Antibody substitutions against a plasmid pRiA4b Orf3-like protein

A histidine, set between an aspartate and a leucine in an acidic loop, is the most distinctive residue of the site considered here. The target is a bacterial plasmid pRiA4b Orf3-like domain-containing protein, and the binder is an antibody Fv.

Target: MIWTLKIECEWGRHLEEECIRMIEIEEESTLYDLHLLIQKLVKFDNDHLFEFFRGRHFKNRKPLFSEDAWDFDYEKAIDNYHQMTLNEIYPLPKGLKLFYHFDFGDDWIFKITKSRKKPKSPDKDVEYPQLIESIGPSPQQYPIWEE

Starting design: VH: DVQLQESGPSLVKPSQTLSLTCSVTGDSLIIIGFSWIRKFPGNRLEYMGYVLNNGNTNYNPSLKSRISITRDTSKNQYYLDLNSVTTEDTATYYCANLLAFYWGQGTLVTVSA VL: DIVLTQSPATLSVTPGNSVSLSCRASQSVGNRLHWYQQKSHESPRLLIKYASRLESGIPSRFSGSGSGTDFTLSINSVETEDFGMYFCQQNDNRPTTFGGGTKLEIK

The two are predicted to dock like this:
């Protein structure tokens, strides 16, 4: 089934304008697939570490899964993102939202919201995931300070 | 259509440092971390370790004292240094993404006097 | 380290027949067991991830099963392009380890 997700940039060191992307995506898509999609949608270089977390707000982090390992935590998190699918993550516990955090220095944070639209069957002429609405320009990951 | 390409010398003398470069090309350039794997004669595979884009590393304990994996994100290049090599380090060396799902073409390195 | 034991070491088959390749882990790896094909002078190609999930672009005649310690790669109606080396990988416990491989060859 195909879901509609709203992806909106909530924070970023260089965020200047609203950035919202509405997309159609397969419910079996993984969090790793979602990471790659967000990078493409906002035209970032995918050159920093990232994580997914839950929270009521982007400042109230709850881990998506329990981790106690040292530097092992990140490799295992990435491995888990290759397995965790959207239909296993949603619905979230009441009051929690899903967030994507990219670049722990510049703190790009995106909120991901599942639309209440009914899931639909894939259209055979459409390649998914598909961008269906775009509000605002892509943020500048590396602003140009010229010159 | 990410491509990983290993490069470096094909012959290294015992006791020297083996140094290899992995270059990443394609429109999906960035892999969160990068791994090195080697295949010995006789088809035995050994995972050597990884580096994350923030520079953090994890090495196979069997190589910990001899191995260094580094990266230059501005060049999309990742490096393997293996110190104090012996003929037992003769292998085909591959770079791969963090979880080893995508592998480069490999480069044969022979360690011989 | 987790040891992955693959059997048989060599498997001869006439094209059109079906085969099963075994990978046994020295301790449970859950579903974190992956299968690769490597043909002569080529890089390894991922076939199956997480025991049973077919990688995109891989023909449906390939399938994987098992969990814990015992895993199987099945090839229904082997084709001539399927001959080569097959190996399993676990990434449940560090370090990641690989099986010794099974050579699939024409009978």
């Amino acid at each position: 089934m195909i879901w509609t997700l709203k992806i909106e940039c909530e924070w970023g060191r260089h965020l200047e304008e609203e950035c919202i992307r509405m997309i159609e995506i397969e419910e079996e898509s993984t969090l790793y697939d979602l990471h790659l999609l967000i990078q493409k949608l906002v035209k970032f270089d995918n050159d920093h570490l990232f994580e997914f977390f839950r929270g009521r707000h982007f400042k109230n982090r709850k881990p998506l899964f329990s981790e106690d390992a040292w530097d092992f935590d990140y490799e295992k998190a990435i491995d888990n993102y290759h397995q965790m699918t959207l239909n296993e993550i949603y619905p979230l516990p009441k009051g929690l939202k899903l967030f994507y955090h990219f670049d722990f220095g510049d703190d790009w944070i995106f909120k991901i919201t599942k639309s209440r639209k009914k899931p639909k069957s894939p259209d055979k002429d459409v390649e998914y995931p598909q961008l269906i609405e775009s509000i605002g320009p892509s943020p500048q990951q590396y602003p140009i300070w010229e010159e | 259509d990410v491509q990983l390409q290993e490069s470096g010398p094909s012959l290294v003398k015992p006791s020297q440092t083996l140094s290899l470069t992995c270059s990443v090309t394609g429109d999906s350039l960035i892999i969160i971390g990068f791994s090195w794997i080697r295949k010995f004669p006789g088809n035995r595979l050994e995972y050597m370790g990884y580096v994350l884009n923030n520079g953090n590393t994890n090495y196979n304990p069997s190589l910990k004292s001899r191995i260094s994996i580094t990266r230059d994100t501005s060049k999309n290049q990742y490096y393997l240094d293996l110190n104090s090599v012996t003929t037992e380090d003769t292998a085909t060396y591959y770079c791969a993404n963090l979880l080893a799902f995508y592998w480069g073409q490999g480069t044969l390195v022979t360690v011989s006097a | 380290d987790i040891v992955l034991t693959q059997s048989p070491a060599t498997l001869s088959v006439t094209p059109g027949n079906s085969v099963s390749l075994s990978c046994r882990a020295s301790q449970s790896v859950g579903n974190r067991l992956h299968w690769y094909q490597q043909k002569s002078h080529e890089s390894p190609r991922l076939l199956i991830k997480y025991a049973s999930r077919l990688e995109s672009g891989i023909p449906s005649r390939f399938s994987g099963s098992g969990s814990g310690t015992d895993f199987t790669l099945s090839i229904n109606s082997v084709e001539t392009e399927d001959f080569g080396m097959y190996f399993c990988q676990q990434n449940d416990n560090r370090p990641t380890t690989f099986g010794g491989g099974t050579k699939l060859e024409i009978k």

All structures and outcomes here are computed predictions, and none has been measured. Binder residues carry H: (heavy) or L: (light), target residues have no prefix, and numbering is sequential along each chain. The starting design, which has no reliable pose on the target, is the first running best.

1. What does H:Ile32Leu/Phe101Leu do, at CDR-H1 and CDR-H3 positions with no established contacts? Result: The mutant underperforms in silico and is dropped. Its pose remains uncertain, and neither substitution can be blamed individually.

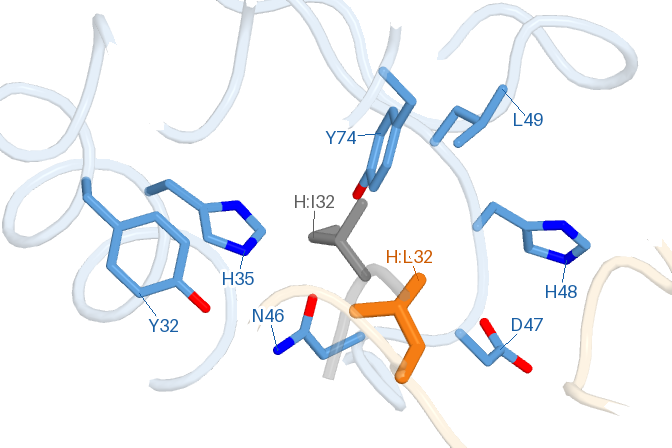
H:Ile32Leu near target Tyr32, Leu49 and Tyr74, with the old side chain gray, the new one orange and target residues blue. Throughout, dashed lines are the polar contacts of just the one model drawn; the discussion ignores those that don't recur across predictions.

2. L:Tyr50 in CDR-L2 has no assignable partner. How does L:Tyr50Asn fare? Result: It is predicted to be deleterious, so tyrosine stays. There is no dependable pose to explain why.

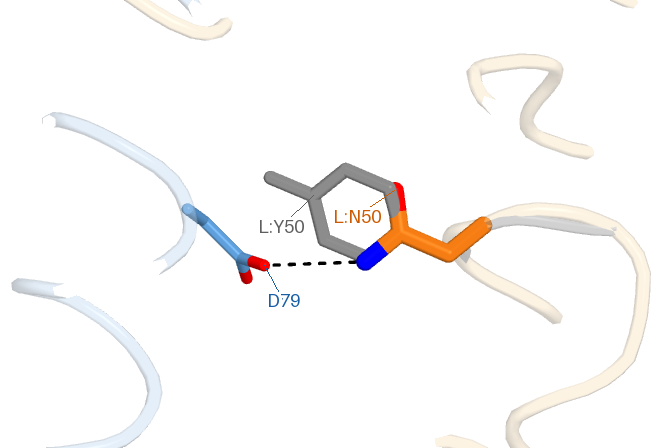
L:Tyr50Asn near target Asp79, with the old binder overlaid on the new pose.

3. What follows from L:Arg94Asn, which removes a CDR-L3 charge whose partners are undefined? Result: The mutant underperforms in silico, still without a trustworthy pose. Arginine is retained.

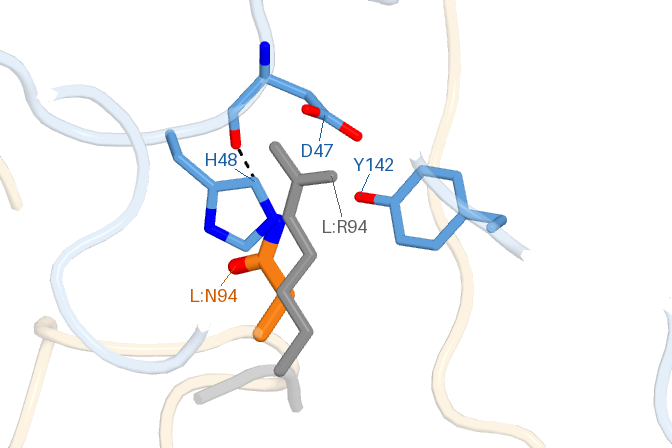
L:Arg94Asn near target Asp47, His48 and Tyr142, with the old binder overlaid on the new pose.

4. H:Leu99 in CDR-H3 likewise has no defined contacts. How does the aromatic replacement H:Leu99Phe compare? Result: The substitution is predicted to be deleterious and is discarded. The pose stays unresolved, leaving the cause unknown.

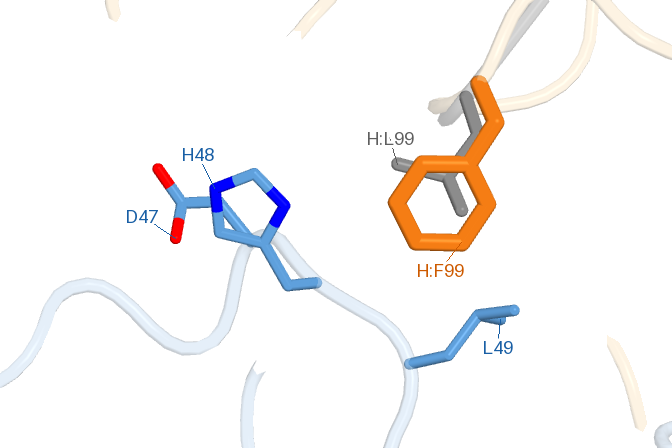
H:Leu99Phe near target Asp47, His48 and Leu49, with the old binder overlaid on the new pose.

5. What does L:Thr96Arg do, at a CDR-L3 position with no known partner? Result: It outperforms the start in silico and becomes the running best. A credible pose emerges, with L:Arg96 forming a salt bridge to helical Glu75. A long, positive side chain plausibly helps orient the binder on this acidic surface.

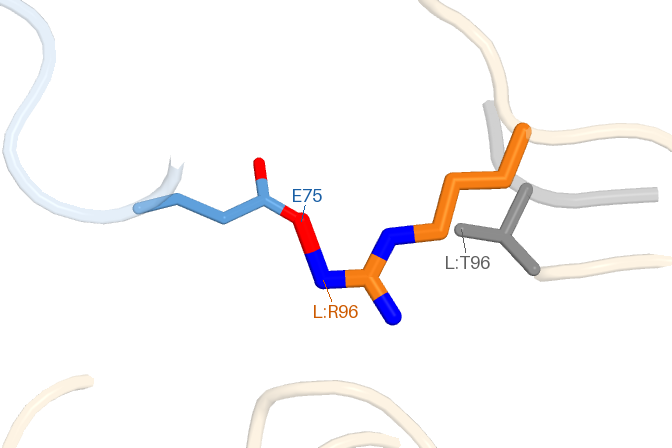
L:Thr96Arg beside target Glu75.

6. L:Asp92 in CDR-L3 hydrogen-bonds through its backbone to Lys76. How does L:Asp92Val fare? Result: Predicted to be strongly deleterious, it is rejected. The binder can no longer be placed reliably. Valine has the same backbone groups, so the cause may be its branched shape or the loss of negative charge near Lys76.

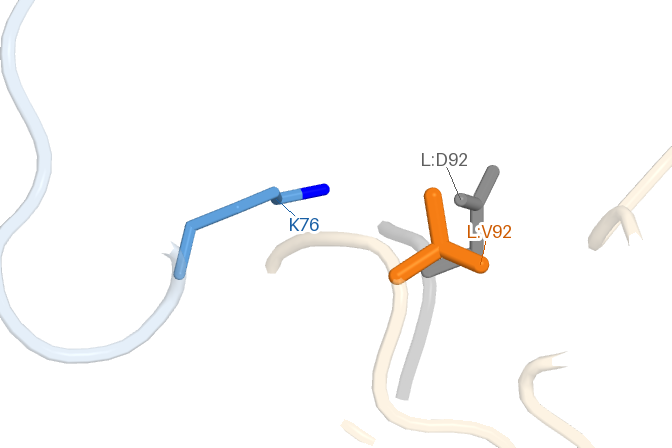
L:Asp92Val near target Lys76, with the mutant overlaid on the earlier pose.

7. L:Tyr50 now hydrogen-bonds to the side chain and backbone of Asp79 and rests against Asp79, His82 and Gln83. What does L:Tyr50Asn do here? Result: It underperforms by a wide margin in silico, and tyrosine stays. The pose becomes uncertain, suggesting that this version of the binder depends on the ring's reach and packing.

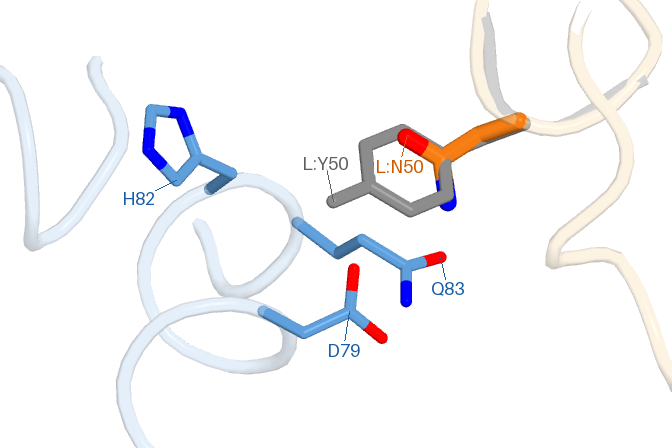
L:Tyr50Asn near target Asp79, His82 and Gln83, with the mutant overlaid on the earlier pose.

8. H:Asn54 in CDR-H2 touches Leu49. What is the effect of H:Asn54Glu? Result: It is predicted to be neutral, and the running best stands. Glutamate also touches Leu49, apparently gaining nothing from its charge.

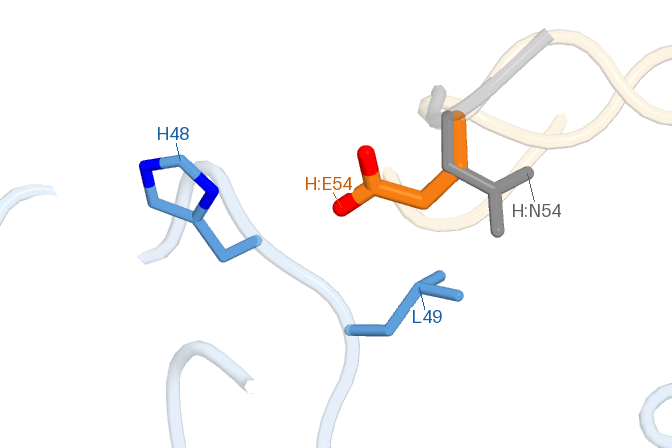
H:Asn54Glu beside target His48 and Leu49.

9. H:Leu29 in CDR-H1 only grazes Leu36 and Asn46, while H:Asn54 touches Leu49. How does H:Leu29Lys/Asn54Glu compare? Result: The pair is predicted to be beneficial, and both substitutions are carried forward. H:Lys29 lies against Asp45, forms a salt bridge with it and makes a backbone hydrogen bond to Asn46. H:Ile30 gains a backbone hydrogen bond to Tyr32, and H:Glu54 stays on Leu49. Since glutamate alone is neutral, lysine's match to the acidic loop probably drives the gain, though the two may cooperate.

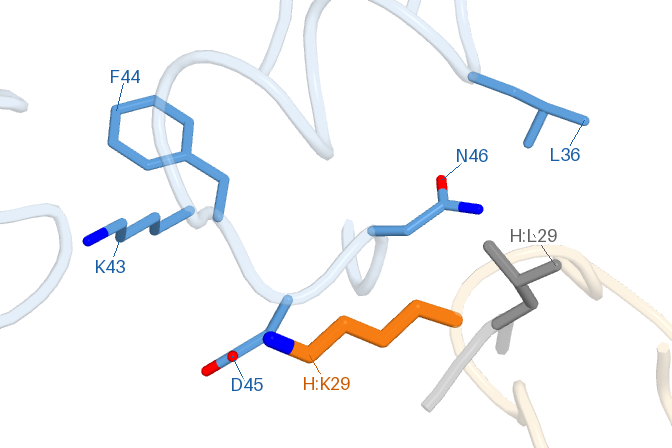
H:Leu29Lys among target Leu36, Asp45 and Asn46.

10. L:Asn31 in CDR-L1 hydrogen-bonds to Gln83. What happens with L:Asn31Tyr? Result: The mutant underperforms in silico and is set aside. Tyrosine finds no consistent partner, perhaps because it is too long to reproduce asparagine's bond.

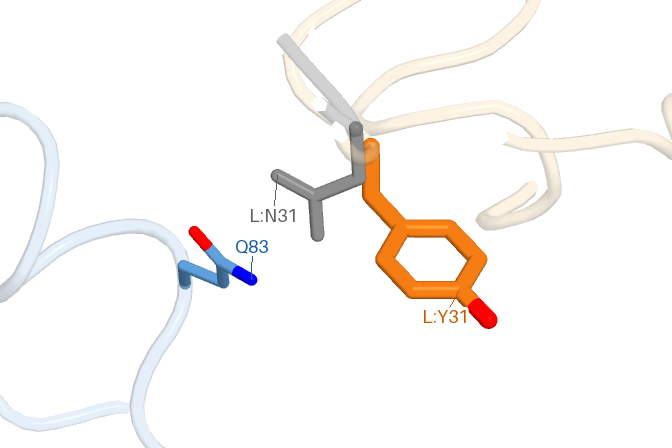
L:Asn31Tyr near target Gln83.

11. L:Arg94 now forms salt bridges with Asp73 and Glu75. How does L:Arg94Lys fare? Result: The exchange is predicted to be neutral, so arginine remains. Lysine keeps the same bridges. Together with mutant 3, this suggests that positive charge matters more than which residue supplies it.

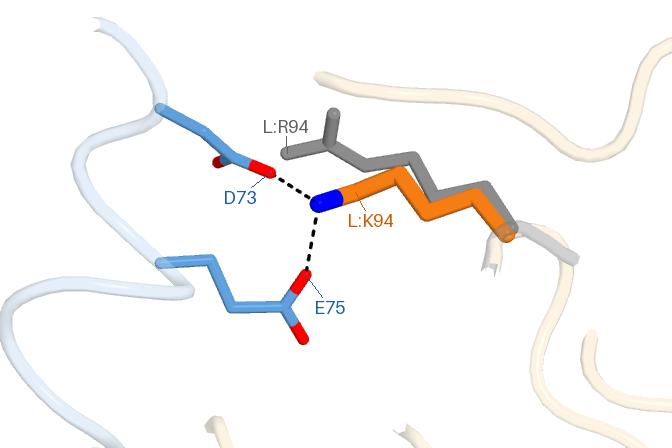
L:Arg94Lys beside target Asp73 and Glu75.

12. H:Asn53 in CDR-H2 sits against Asp47. What does H:Asn53Ile do? Result: It outperforms the running best in silico and replaces it. Isoleucine contacts His48 as well as Asp47, so broader packing against the loop is the likely reason.

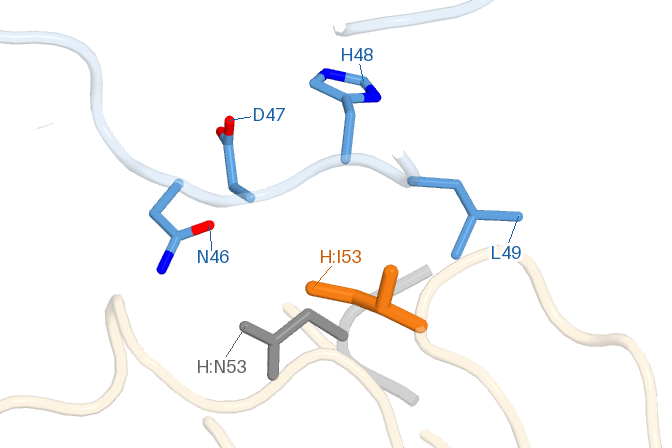
H:Asn53Ile along the target loop from Asn46 to Leu49.

13. L:Tyr50 still hydrogen-bonds to Asp79 and lies against Asp79, His82 and Gln83. What does L:Tyr50Asn do in this background? Result: Here it is predicted to be beneficial and is kept. Asparagine bonds to Asp79 and touches Gln83. Elsewhere, H:Glu54 gains packing against His48 and hydrogen bonds to His48 and the Leu49 backbone, while the L:Arg96 bridge to Glu75 disappears. The heavy-chain substitutions adopted since mutant 7 may secure the pose enough for a smaller residue to let the binder settle toward the loop.

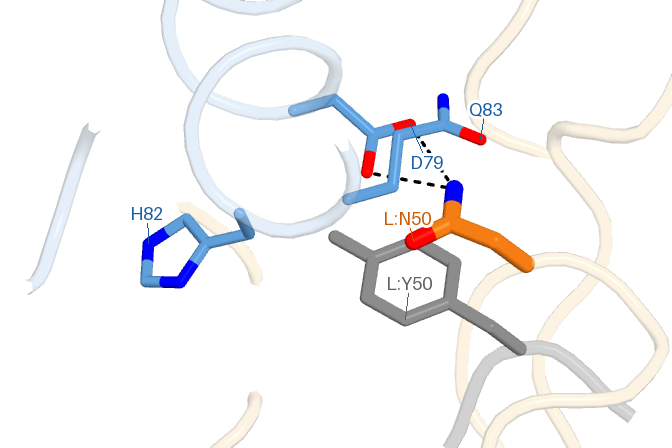
L:Tyr50Asn beside target Asp79, His82 and Gln83.

14. H:Ile53 contacts Asp47 and His48. How does H:Ile53Tyr compare? Result: It underperforms severely in silico, and isoleucine stays. Tyrosine keeps those partners and H:Ile32 gains contact with Ile78. However, H:Ile30 loses its hold on Tyr32 and Leu36, and H:Glu54 stops packing against His48. The bulky ring probably displaces the neighboring loops.

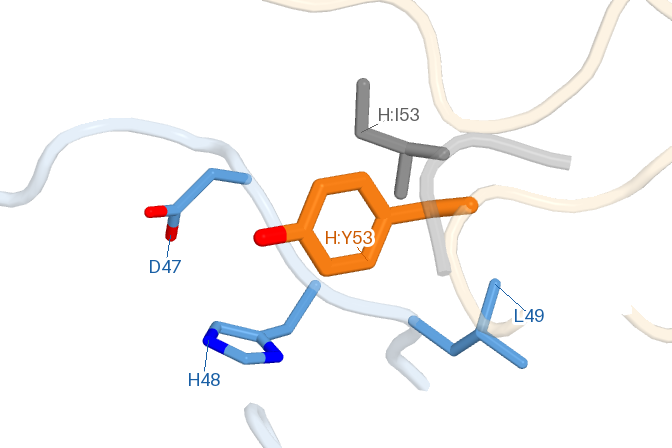
H:Ile53Tyr beside target Asp47, His48 and Leu49.

15. H:Glu54 lies against His48 and Leu49, hydrogen-bonding to His48 and the Leu49 backbone, close to the like charge of Asp103. What follows from H:Glu54Val? Result: The substitution is predicted to be strongly deleterious and is dropped. Valine preserves the packing but not the hydrogen bonds, which appear to outweigh any repulsion from Asp103.

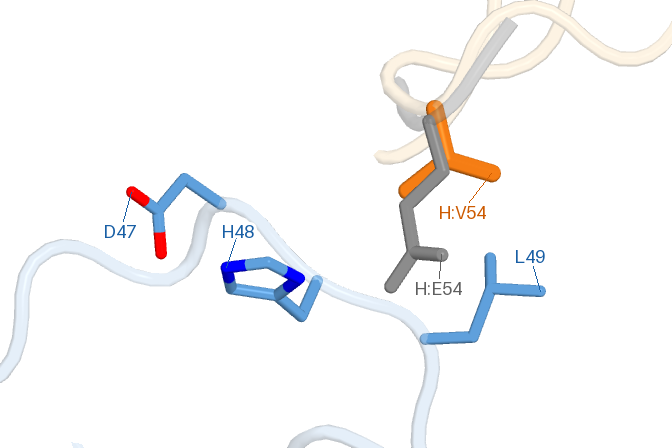
H:Glu54Val beside target Asp47, His48 and Leu49.

16. In CDR-H3, H:Leu99 covers Ile78, Asp79 and His82, and H:Phe101 touches His82. What does H:Leu99Asn/Phe101Ser do? Result: The mutant greatly underperforms in silico and is discarded. No reliable pose remains. Small polar side chains probably cannot replace the hydrophobic packing on this helix, though the two effects cannot be separated.

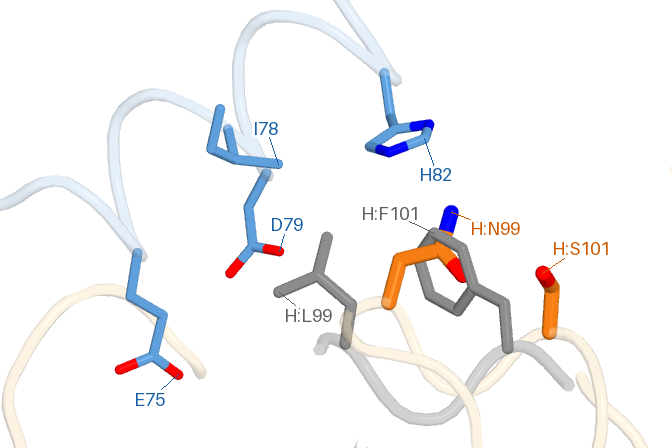
H:Leu99Asn/Phe101Ser near target Glu75, Ile78, Asp79 and His82, with the mutant overlaid on the earlier pose.

The overall best is mutant 13, carrying H:Leu29Lys/Asn53Ile/Asn54Glu and L:Tyr50Asn/Thr96Arg. It far outperforms the start in silico, and its interface is predicted with moderate confidence.

Final design: VH: DVQLQESGPSLVKPSQTLSLTCSVTGDSKIIIGFSWIRKFPGNRLEYMGYVLIEGNTNYNPSLKSRISITRDTSKNQYYLDLNSVTTEDTATYYCANLLAFYWGQGTLVTVSA VL: DIVLTQSPATLSVTPGNSVSLSCRASQSVGNRLHWYQQKSHESPRLLIKNASRLESGIPSRFSGSGSGTDFTLSINSVETEDFGMYFCQQNDNRPRTFGGGTKLEIK

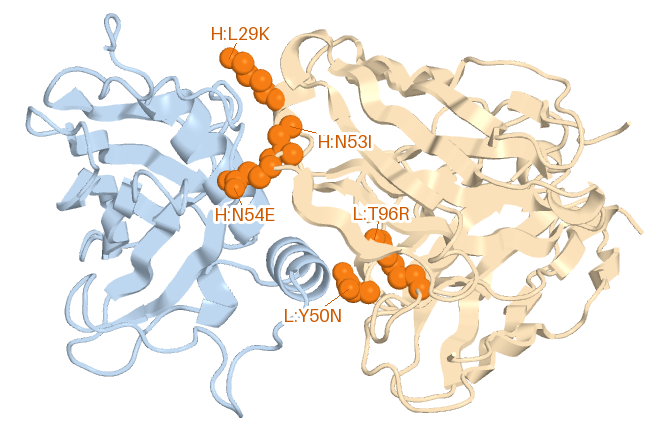
The final complex, with the target pale blue, the binder pale orange and side chains that differ from the start as orange spheres.

Along the target's Asp45 to Leu49 loop, the predictions favor a positive charge at H:29, a medium-sized hydrophobic residue at H:53 and a hydrogen-bonding side chain such as glutamate at H:54. Hydrophobic residues carry much of the remaining modelled interface: H:Ile32 and H:Leu52 meet Leu49 and Tyr74, while H:Leu98, H:Leu99 and H:Phe101 cover the helix around Ile78 and His82.

For the polar residues in and beside that helix, the predictions favor arginine or lysine at L:94 facing Asp73 and Glu75, asparagine at L:31 facing Gln83, and aspartate at L:92, which forms a salt bridge with Lys76 in the final model. Some preferences depend on context. Arginine at L:96 helps early although its bridge does not persist, and asparagine at L:50 is favored only with the heavy-chain substitutions in place.

The predictions argue against tyrosine at H:53 or L:31, valine at H:54 or L:92, and making H:99 and H:101 small and polar together.